We start with a nanobody modelled against a bacterial DUF2218 domain-containing protein.

Here is the target: MTTVRADVRTDTPARWAKQLASHLGRKLTQEETPSGPQVVMDGEHGSARCLMDTTRPDVLRLEVEGSSPEVAERLTHVVGSHLERFGQKAGLVVEWHTP

And here is the starting design: QVQLQESGGGLVQAGGSLRLSCTTSGFISDLYIYSWFRQAPGEEREFVGAIIPAIDMTDYADSVKGRFTISRDNAKNTFYLQMNSLKTEDTAVYYCARGRSYTVYRPDDVWGQGTQVTVSS

Computed backbone of the complex, before any changes:
């Protein structure tokens, strides 16, 4: 299991999480959790999920957990690129770290 | 380093169609996102659309949604932009790109040289 995290500073974490999960839900499994929406990527090379944690009012926490480093990295690229596109005018930056 | 080359640009009448190709010197990889951008004179480069191989998904700017389609042929290391119902405001130089993000310019992104599309009324 590989875990990667990004804390994205924003005044509207729930709004971004909703937009991101809804958009990716076109191809990925969308789930609700107590901490916020989650998307799941399953494939023949393994699985990964991204929790969009909105429990803090000034941060959208993205937490990717994958069955391997390679699968986790693929989902970080998918999630990060979409959020940066959605939030370009708001200046959103997604930087991934190992917690 | 991977190189990208666009082809298929030209002059077309409004309402017409055109298909652009982007040939890569390497394999199309699930690690990257493959994108089309365009730039009109005096304007900033604008996102047109992308294909995300890892989840087999395409995404489009609102201005082209429903008219443009991105596809790929992995055997030819090529991805495409099919442009239908062209408008004069689609006139631009079109660039293909490969990167880890299609919405943030990064130093490790790879860009093609561009191909001109001109839509006449």
């Amino acid at each position: 299991m590989t875990t990667v995290r990004a804390d994205v500073r924003t005044d509207t974490p729930a709004r971004w999480a909703k937009q991101l999960a809804s958009h990716l839900g076109r191809k990925l499994t969308q789930e609700e959790t107590p901490s916020g929406p989650q998307v799941v990527m399953d494939g023949e090379h393994g699985s990964a999920r991204c929790l969009m944690d909105t429990t803090r009012p000034d941060v959208l926490r993205l937490e990717v957990e994958g069955s391997s480093p390679e699968v986790a990295e693929r989902l970080t690229h998918v999630v990060g690129s979409h959020l940066e596109r959605f939030g370009q005018k708001a200046g959103l930056v997604v930087e991934w770290h190992t917690p | 380093q991977v190189q990208l080359q666009e082809s298929g640009g030209g002059l077309v009448q409004a309402g017409g169609s055109l298909r652009l190709s982007c040939t890569t010197s390497g394999f199309i990889s699930d690690l990257y996102i493959y994108s089309w951008f365009r730039q009109a004179p005096g304007e900033e480069r604008e996102f047109v659309g992308a294909i995300i191989p890892a989840i087999d998904m395409t995404d489009y700017a609102d201005s082209v949604k429903g008219r443009f389609t991105i596809s790929r042929d992995n055997a030819k290391n090529t991805f495409y932009l099919q442009m239908n119902s062209l408008k004069t405001e689609d006139t631009a130089v079109y660039y293909c790109a490969r990167g880890r993000s299609y919405t943030v310019y990064r130093p490790d992104d790879v860009w093609g040289q561009g191909t001109q599309v001109t839509v006449s009324s």

The nanobody sits on a mostly helical surface. Its CDR1 lies against target E73, R74 and H77, its CDR2 reaches H23, K27 and a nonpolar patch, and its CDR3 covers H82, E84 and R85. Numbering runs sequentially along each chain, not by an antibody scheme. Every structure and outcome here is computed, and none is measured. Each step mutates the baseline, our best nanobody so far.

## Step 1: I52F/I55W/T58Q

In CDR2, I52 rests on target H82, I55 meets target L28, M41 and V78, and T58 has a backbone hydrogen bond with target R26. I52F/I55W/T58Q makes predicted binding much weaker. No reliable pose emerges, and we cannot single out one mutation.

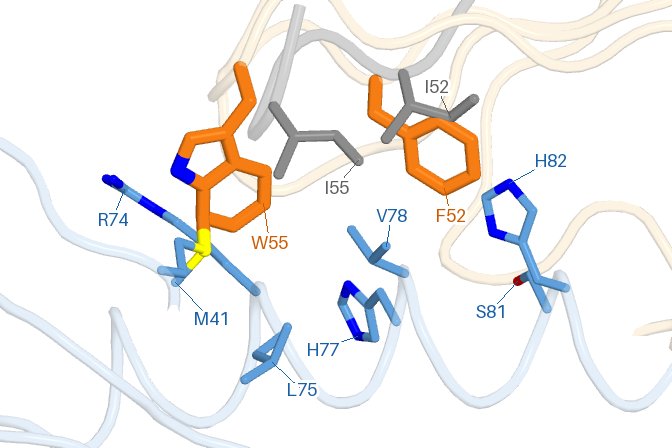
I55W and I52F near target M41, V78 and H82, with old side chains gray, new ones orange and target residues blue. These views use one predicted model apiece and draw its polar contacts as dashes; the text goes by what most predictions agree on, which may be fewer bonds.

## Step 2: M57I

Binder M57 lies against target H23 and K27. Under M57I, the interface is expected to become far weaker. The nanobody's placement is uncertain, so contacts cannot tell us why.

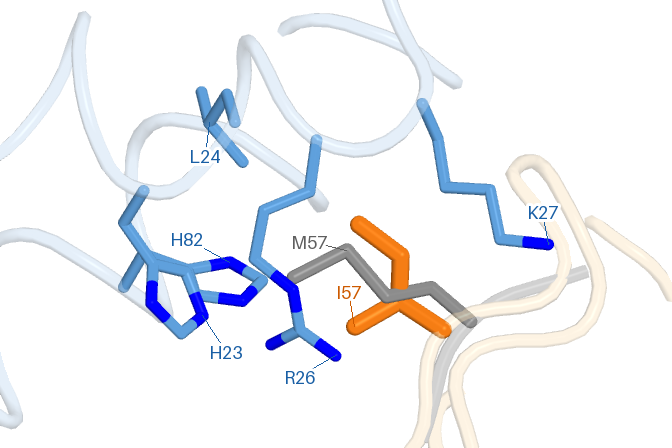
M57I beside target H23, L24 and K27.

## Step 3: I55E

I55 occupies the target's nonpolar patch of L28, M41 and V78. We try I55E, and binding drops sharply, per the model. There is no dependable pose, but burying a charge there is probably costly.

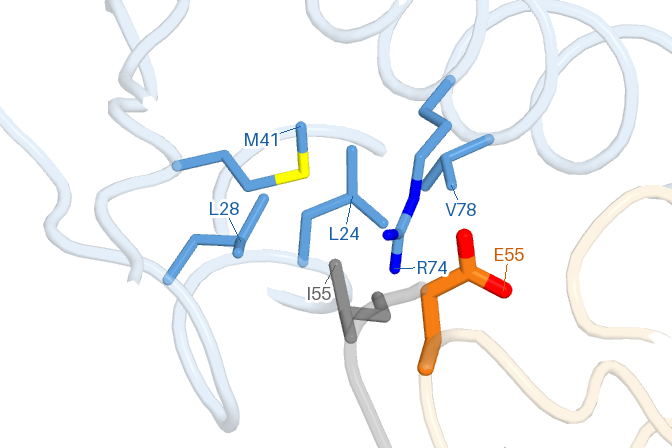
I55E among target L28, M41 and V78.

## Step 4: V104P

In CDR3, V104 only grazes target E84. Following V104P, the nanobody is predicted to bind about as tightly as the baseline, which we keep. Proline makes no lasting contact, and target R85 loses its hydrogen bond with binder Y102 and its packing with binder T103. Those contacts seem dispensable.

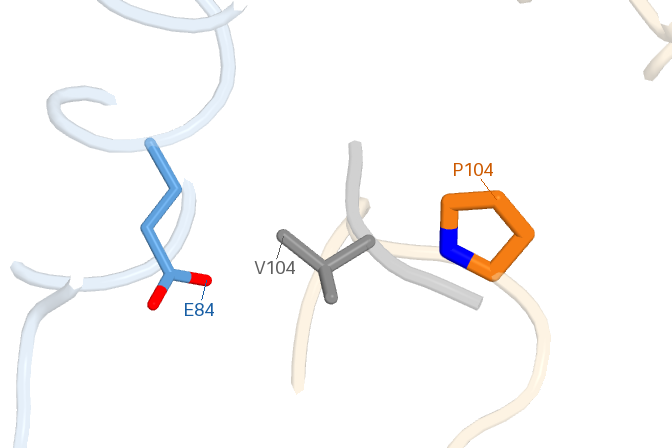
V104P near target E84.

## Step 5: M57I/V104G/R106G

M57 touches target H23 and K27. V104 and R106 both brush target E84, and R106 also skims target V94. For M57I/V104G/R106G, we compute much weaker binding. No clear pose forms, and M57I, already costly alone on this baseline, could account for the loss.

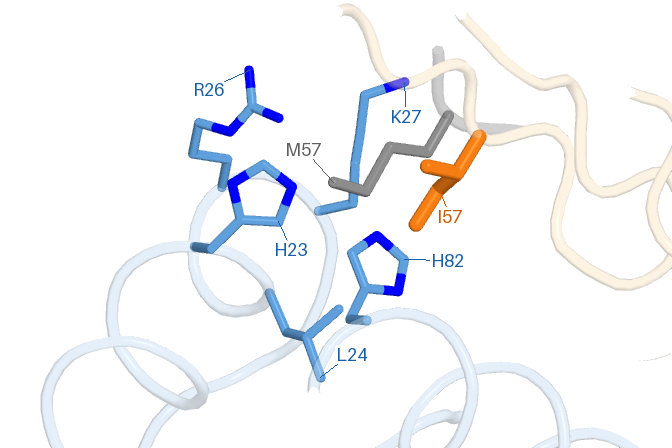
M57I with target H23, K27 and H82.

## Step 6: D56L

Binder D56 has a backbone hydrogen bond with target K27. D56L makes predicted binding weaker, and the pose is unresolved. A backbone bond need not depend on the side chain, so perhaps aspartate helps shape the loop.

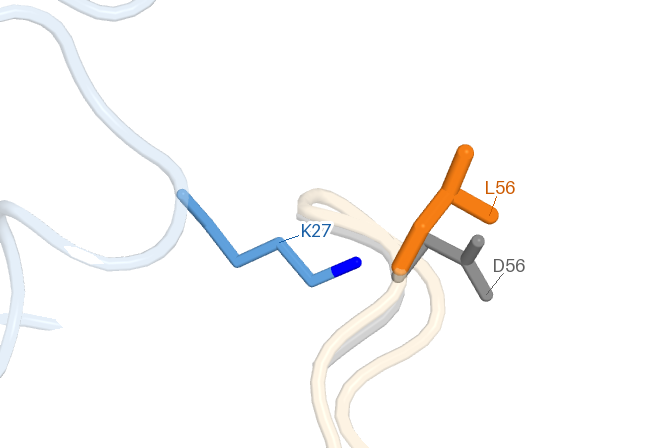
D56L beside target K27.

## Step 7: I33A

Over in CDR1, I33 lightly touches target H77 and S81. Under I33A, the modelled interface becomes weaker, with no trustworthy placement. Such faint contacts hardly explain this, though isoleucine may brace the neighbouring loops.

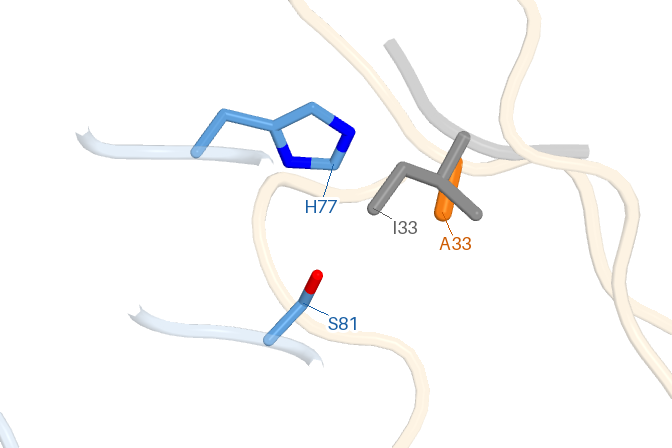
I33A near target H77 and S81.

## Step 8: I55F

We return to I55, nestled against target L28, M41 and V78. We try I55F, and predicted binding falls steeply. The model settles on no pose. Phenylalanine is nonpolar too, which suggests that shape matters here.

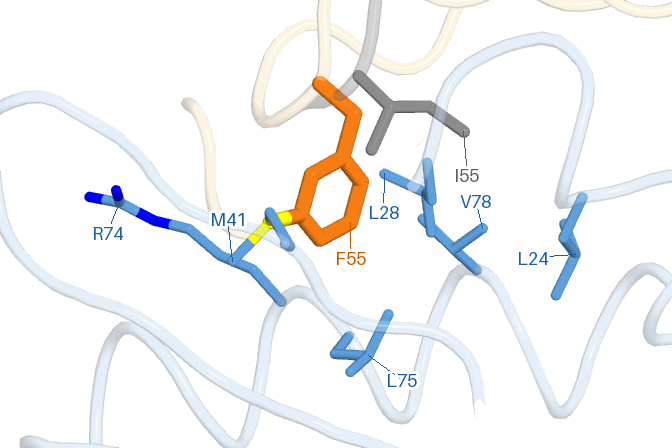
I55F among target L24, L28, M41 and V78.

## Step 9: I55Y

Now tyrosine replaces that isoleucine on the same patch. Following I55Y, the nanobody is expected to bind far less tightly. Again the pose is uncertain. The ring is probably a poor fit, with or without a hydroxyl.

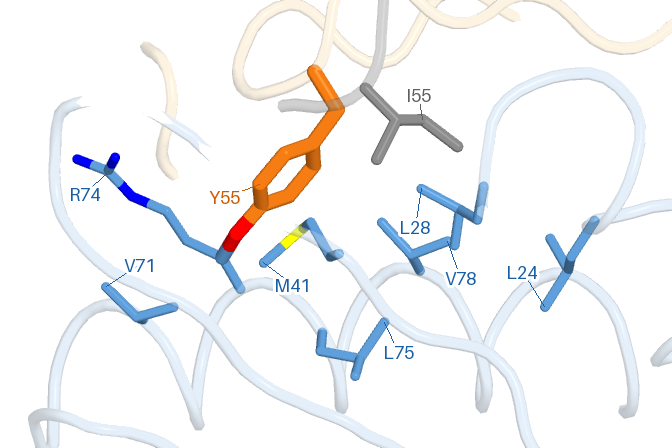
I55Y among target L28, M41, L75 and V78.

## Step 10: M57W/D59Q/Y102S

M57 leans on target H23 and K27. D59 hydrogen-bonds to target H23 and forms a salt bridge with target R85, while Y102 packs against and hydrogen-bonds to target H82 and R85. For M57W/D59Q/Y102S, computed binding is much weaker. We get no reliable pose. Added bulk, lost charge and a lost ring could each contribute.

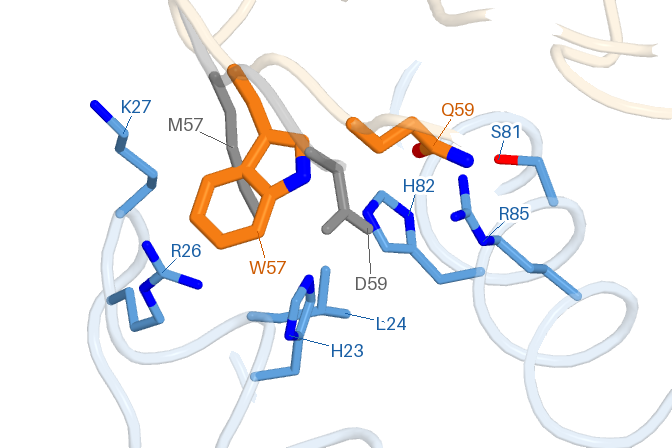
M57W and D59Q near target H23, K27 and R85.

## Step 11: I55A

Here we shorten the side chain that reaches target L28, M41 and V78. I55A makes predicted binding far weaker, with no settled pose. Alanine presumably underfills the patch. Taken with the rings and glutamate, this points to a need for a medium-sized aliphatic residue.

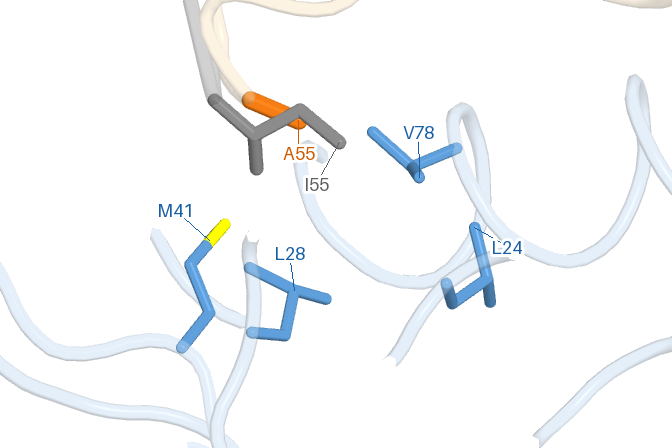
I55A facing target L28, M41 and V78.

## Step 12: M57E/D59E/Y102L

Binder M57, D59 and Y102 together cover target H23, K27, H82 and R85. Under M57E/D59E/Y102L, the interface is predicted to weaken, and its geometry is unclear. Keeping a negative charge at 59 is not enough to preserve this combination.

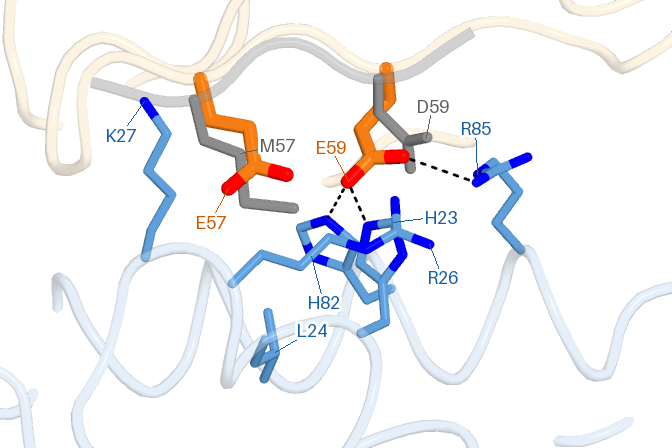
D59E and M57E near target H23, K27 and R85.

## Step 13: I52L/V104G/R106G

I52 contacts target H82, while V104 and R106 sit at the fringe near target E84. We try I52L/V104G/R106G, and modelled binding holds roughly steady, so the baseline stays. Leucine reaches target V78 as well as H82, and the glycines make no stable contact. Target R85 loses the same contacts as with V104P. Both fringe side chains look expendable, although effects could cancel.

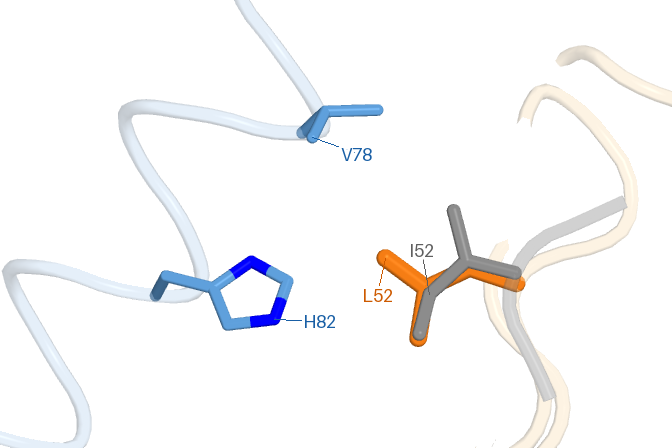
I52L beside target V78 and H82.

## Step 14: I52Y

This time we change only I52, which rests on target H82. Following I52Y, the nanobody is predicted to bind far more tightly, and this becomes the baseline.

Tyrosine spreads across target V78, S81 and H82 and hydrogen-bonds to S81. Binder I33 now packs against target H77, and binder T103 against target Q88, though binder Y102 loses its hydrogen bond to target H82. The ring likely fills space along the helix while its hydroxyl finds a polar partner.

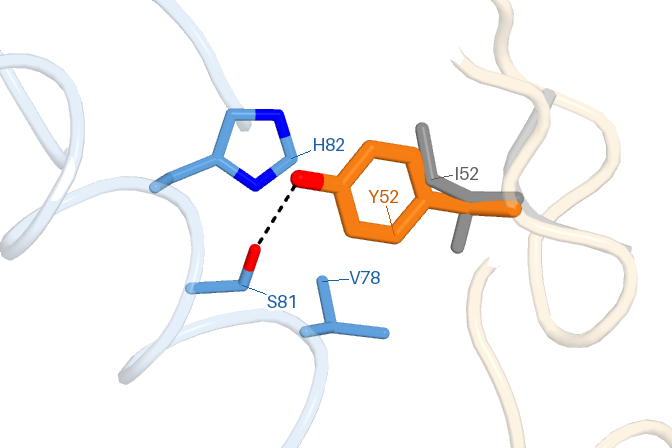
I52Y beside target V78, S81 and H82.

## Step 15: S101E

In CDR3, S101 hydrogen-bonds to target E84. For S101E, we compute much weaker binding. The glutamate finds no steady partner, and packing is lost between binder D59 and target R85, and between binder T103 and target Q88. Repulsion from the target's acidic E84 is a plausible cause.

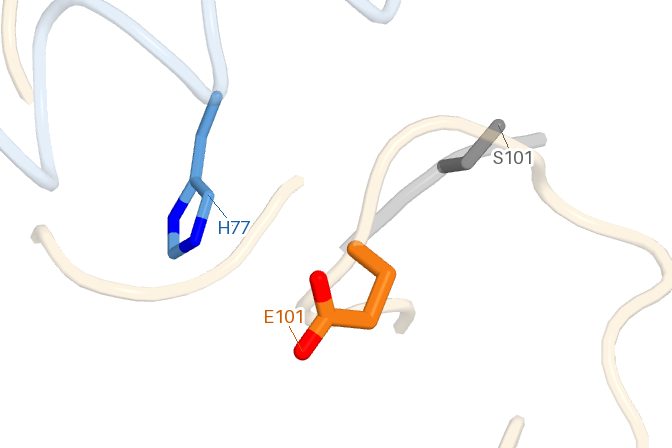
S101E near target H77, with the old binder laid onto the new pose.

## Step 16: Y52S/D59H/R100N

Y52 covers target V78, S81 and H82. In this baseline, D59 hydrogen-bonds to target H23 and H82 and pairs with target R26 and R85. R100 forms a salt bridge with target E73 and lies on target H77. Y52S/D59H/R100N makes predicted binding far weaker. No convincing pose remains, perhaps because the ring and the charge pairs go together.

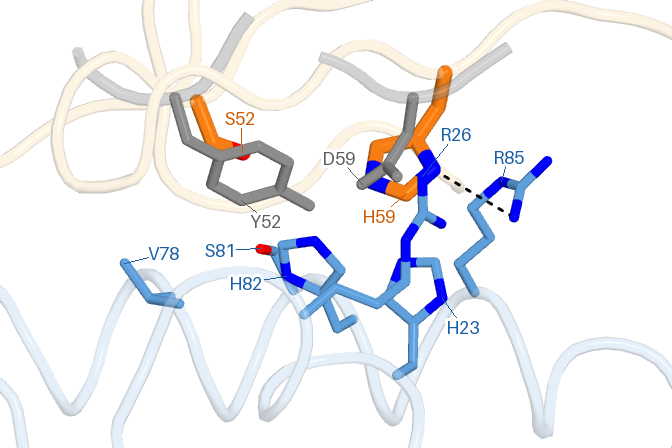
D59H and Y52S near target H23, S81, H82 and R85.

## Step 17: Y52H/D59R/T103Y

Y52 and D59 have the contacts we just described, and T103 rests against target E84 and Q88. Under Y52H/D59R/T103Y, the interface is expected to become much weaker. The pose is uncertain. Arginine at 59 may be repelled by target R26 and R85, but its effect is not isolated.

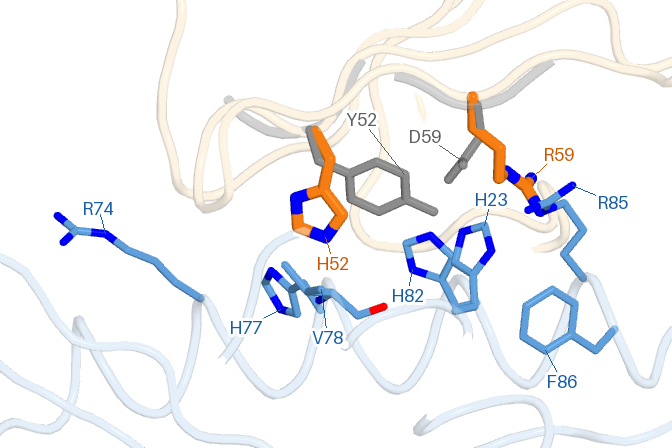
D59R and Y52H near target V78, H82 and R85, with the variant laid onto the earlier design's pose.

## Step 18: S29D/M57I/R106G

S29, in CDR1, has no regular target contact. M57 now lies against target H23, L24, R26 and K27, and R106 brushes target E84 and V94. We try S29D/M57I/R106G, and binding rises greatly, per the model. All three join I52Y in the baseline.

I57 packs against target H23, L24 and K27, while D29 and G106 make no steady contact. Binder D30 gains a salt bridge with target R74, and binder Y102 a backbone hydrogen bond with target S81. Binder D59 gains packing with target H82 but loses its polar links to target H23, R26 and H82.

Recall that M57I was very costly in the starting design. Its effect may depend on Y52 or on its companions here, and we cannot credit any one mutation.

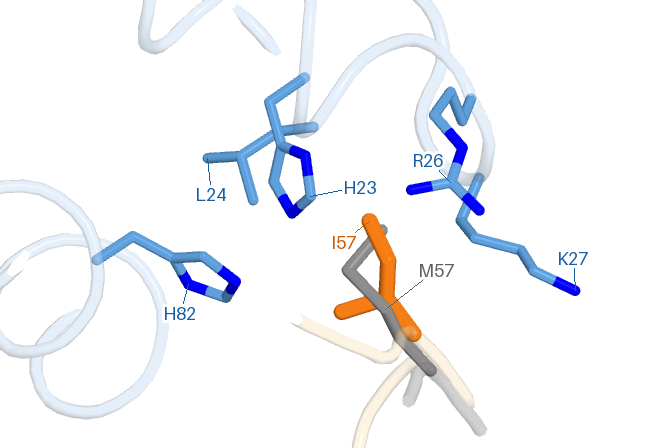
M57I beside target H23, L24, R26 and K27.

## Step 19: D59L/S101G/T103A

D59 touches target H82 and forms a salt bridge with target R85. S101 hydrogen-bonds to target E84, which T103 now only grazes. Following D59L/S101G/T103A, the nanobody is predicted to bind far less tightly. There is no reliable pose, plausibly because target E84 and R85 lose polar partners at once.

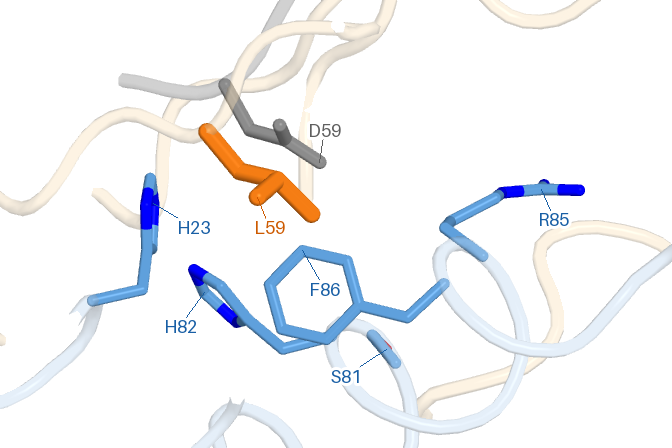
D59L near target H82, R85 and F86.

## The resulting design

Our best design carries S29D/I52Y/M57I/R106G. It has a confidently modelled interface and far stronger predicted binding than the start.

Here is its sequence: QVQLQESGGGLVQAGGSLRLSCTTSGFIDDLYIYSWFRQAPGEEREFVGAIYPAIDITDYADSVKGRFTISRDNAKNTFYLQMNSLKTEDTAVYYCARGRSYTVYGPDDVWGQGTQVTVSS

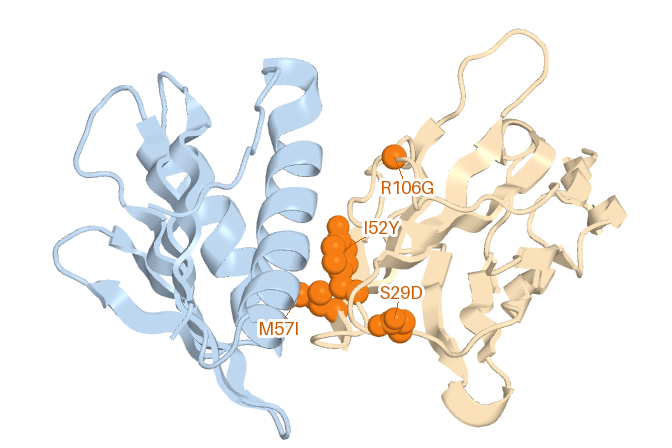
The whole final complex, with the target pale blue, the binder pale orange and side chains that differ from the start as orange spheres.

So what does this target want? The predictions favor isoleucine at binder position 55, on target L28, M41 and V78, and tyrosine at 52, along target V78, S81 and H82. Around these, the favored design keeps polar partners: aspartates at 30 and 59 for target R74 and R85, arginine at 100 for target E73, serine at 101 for target E84, and tyrosine at 102 across target E84, R85 and Q88. Of those, only 101 is tested alone.

Position 57 takes a nonpolar side chain whose best shape seems to depend on context, while 104 and 106 appear tolerant. The predictions argue against rings, an acid or alanine at 55, glutamate at 101, alanine at 33 and leucine at 56. They also disfavor every tested combination that replaces binder D59.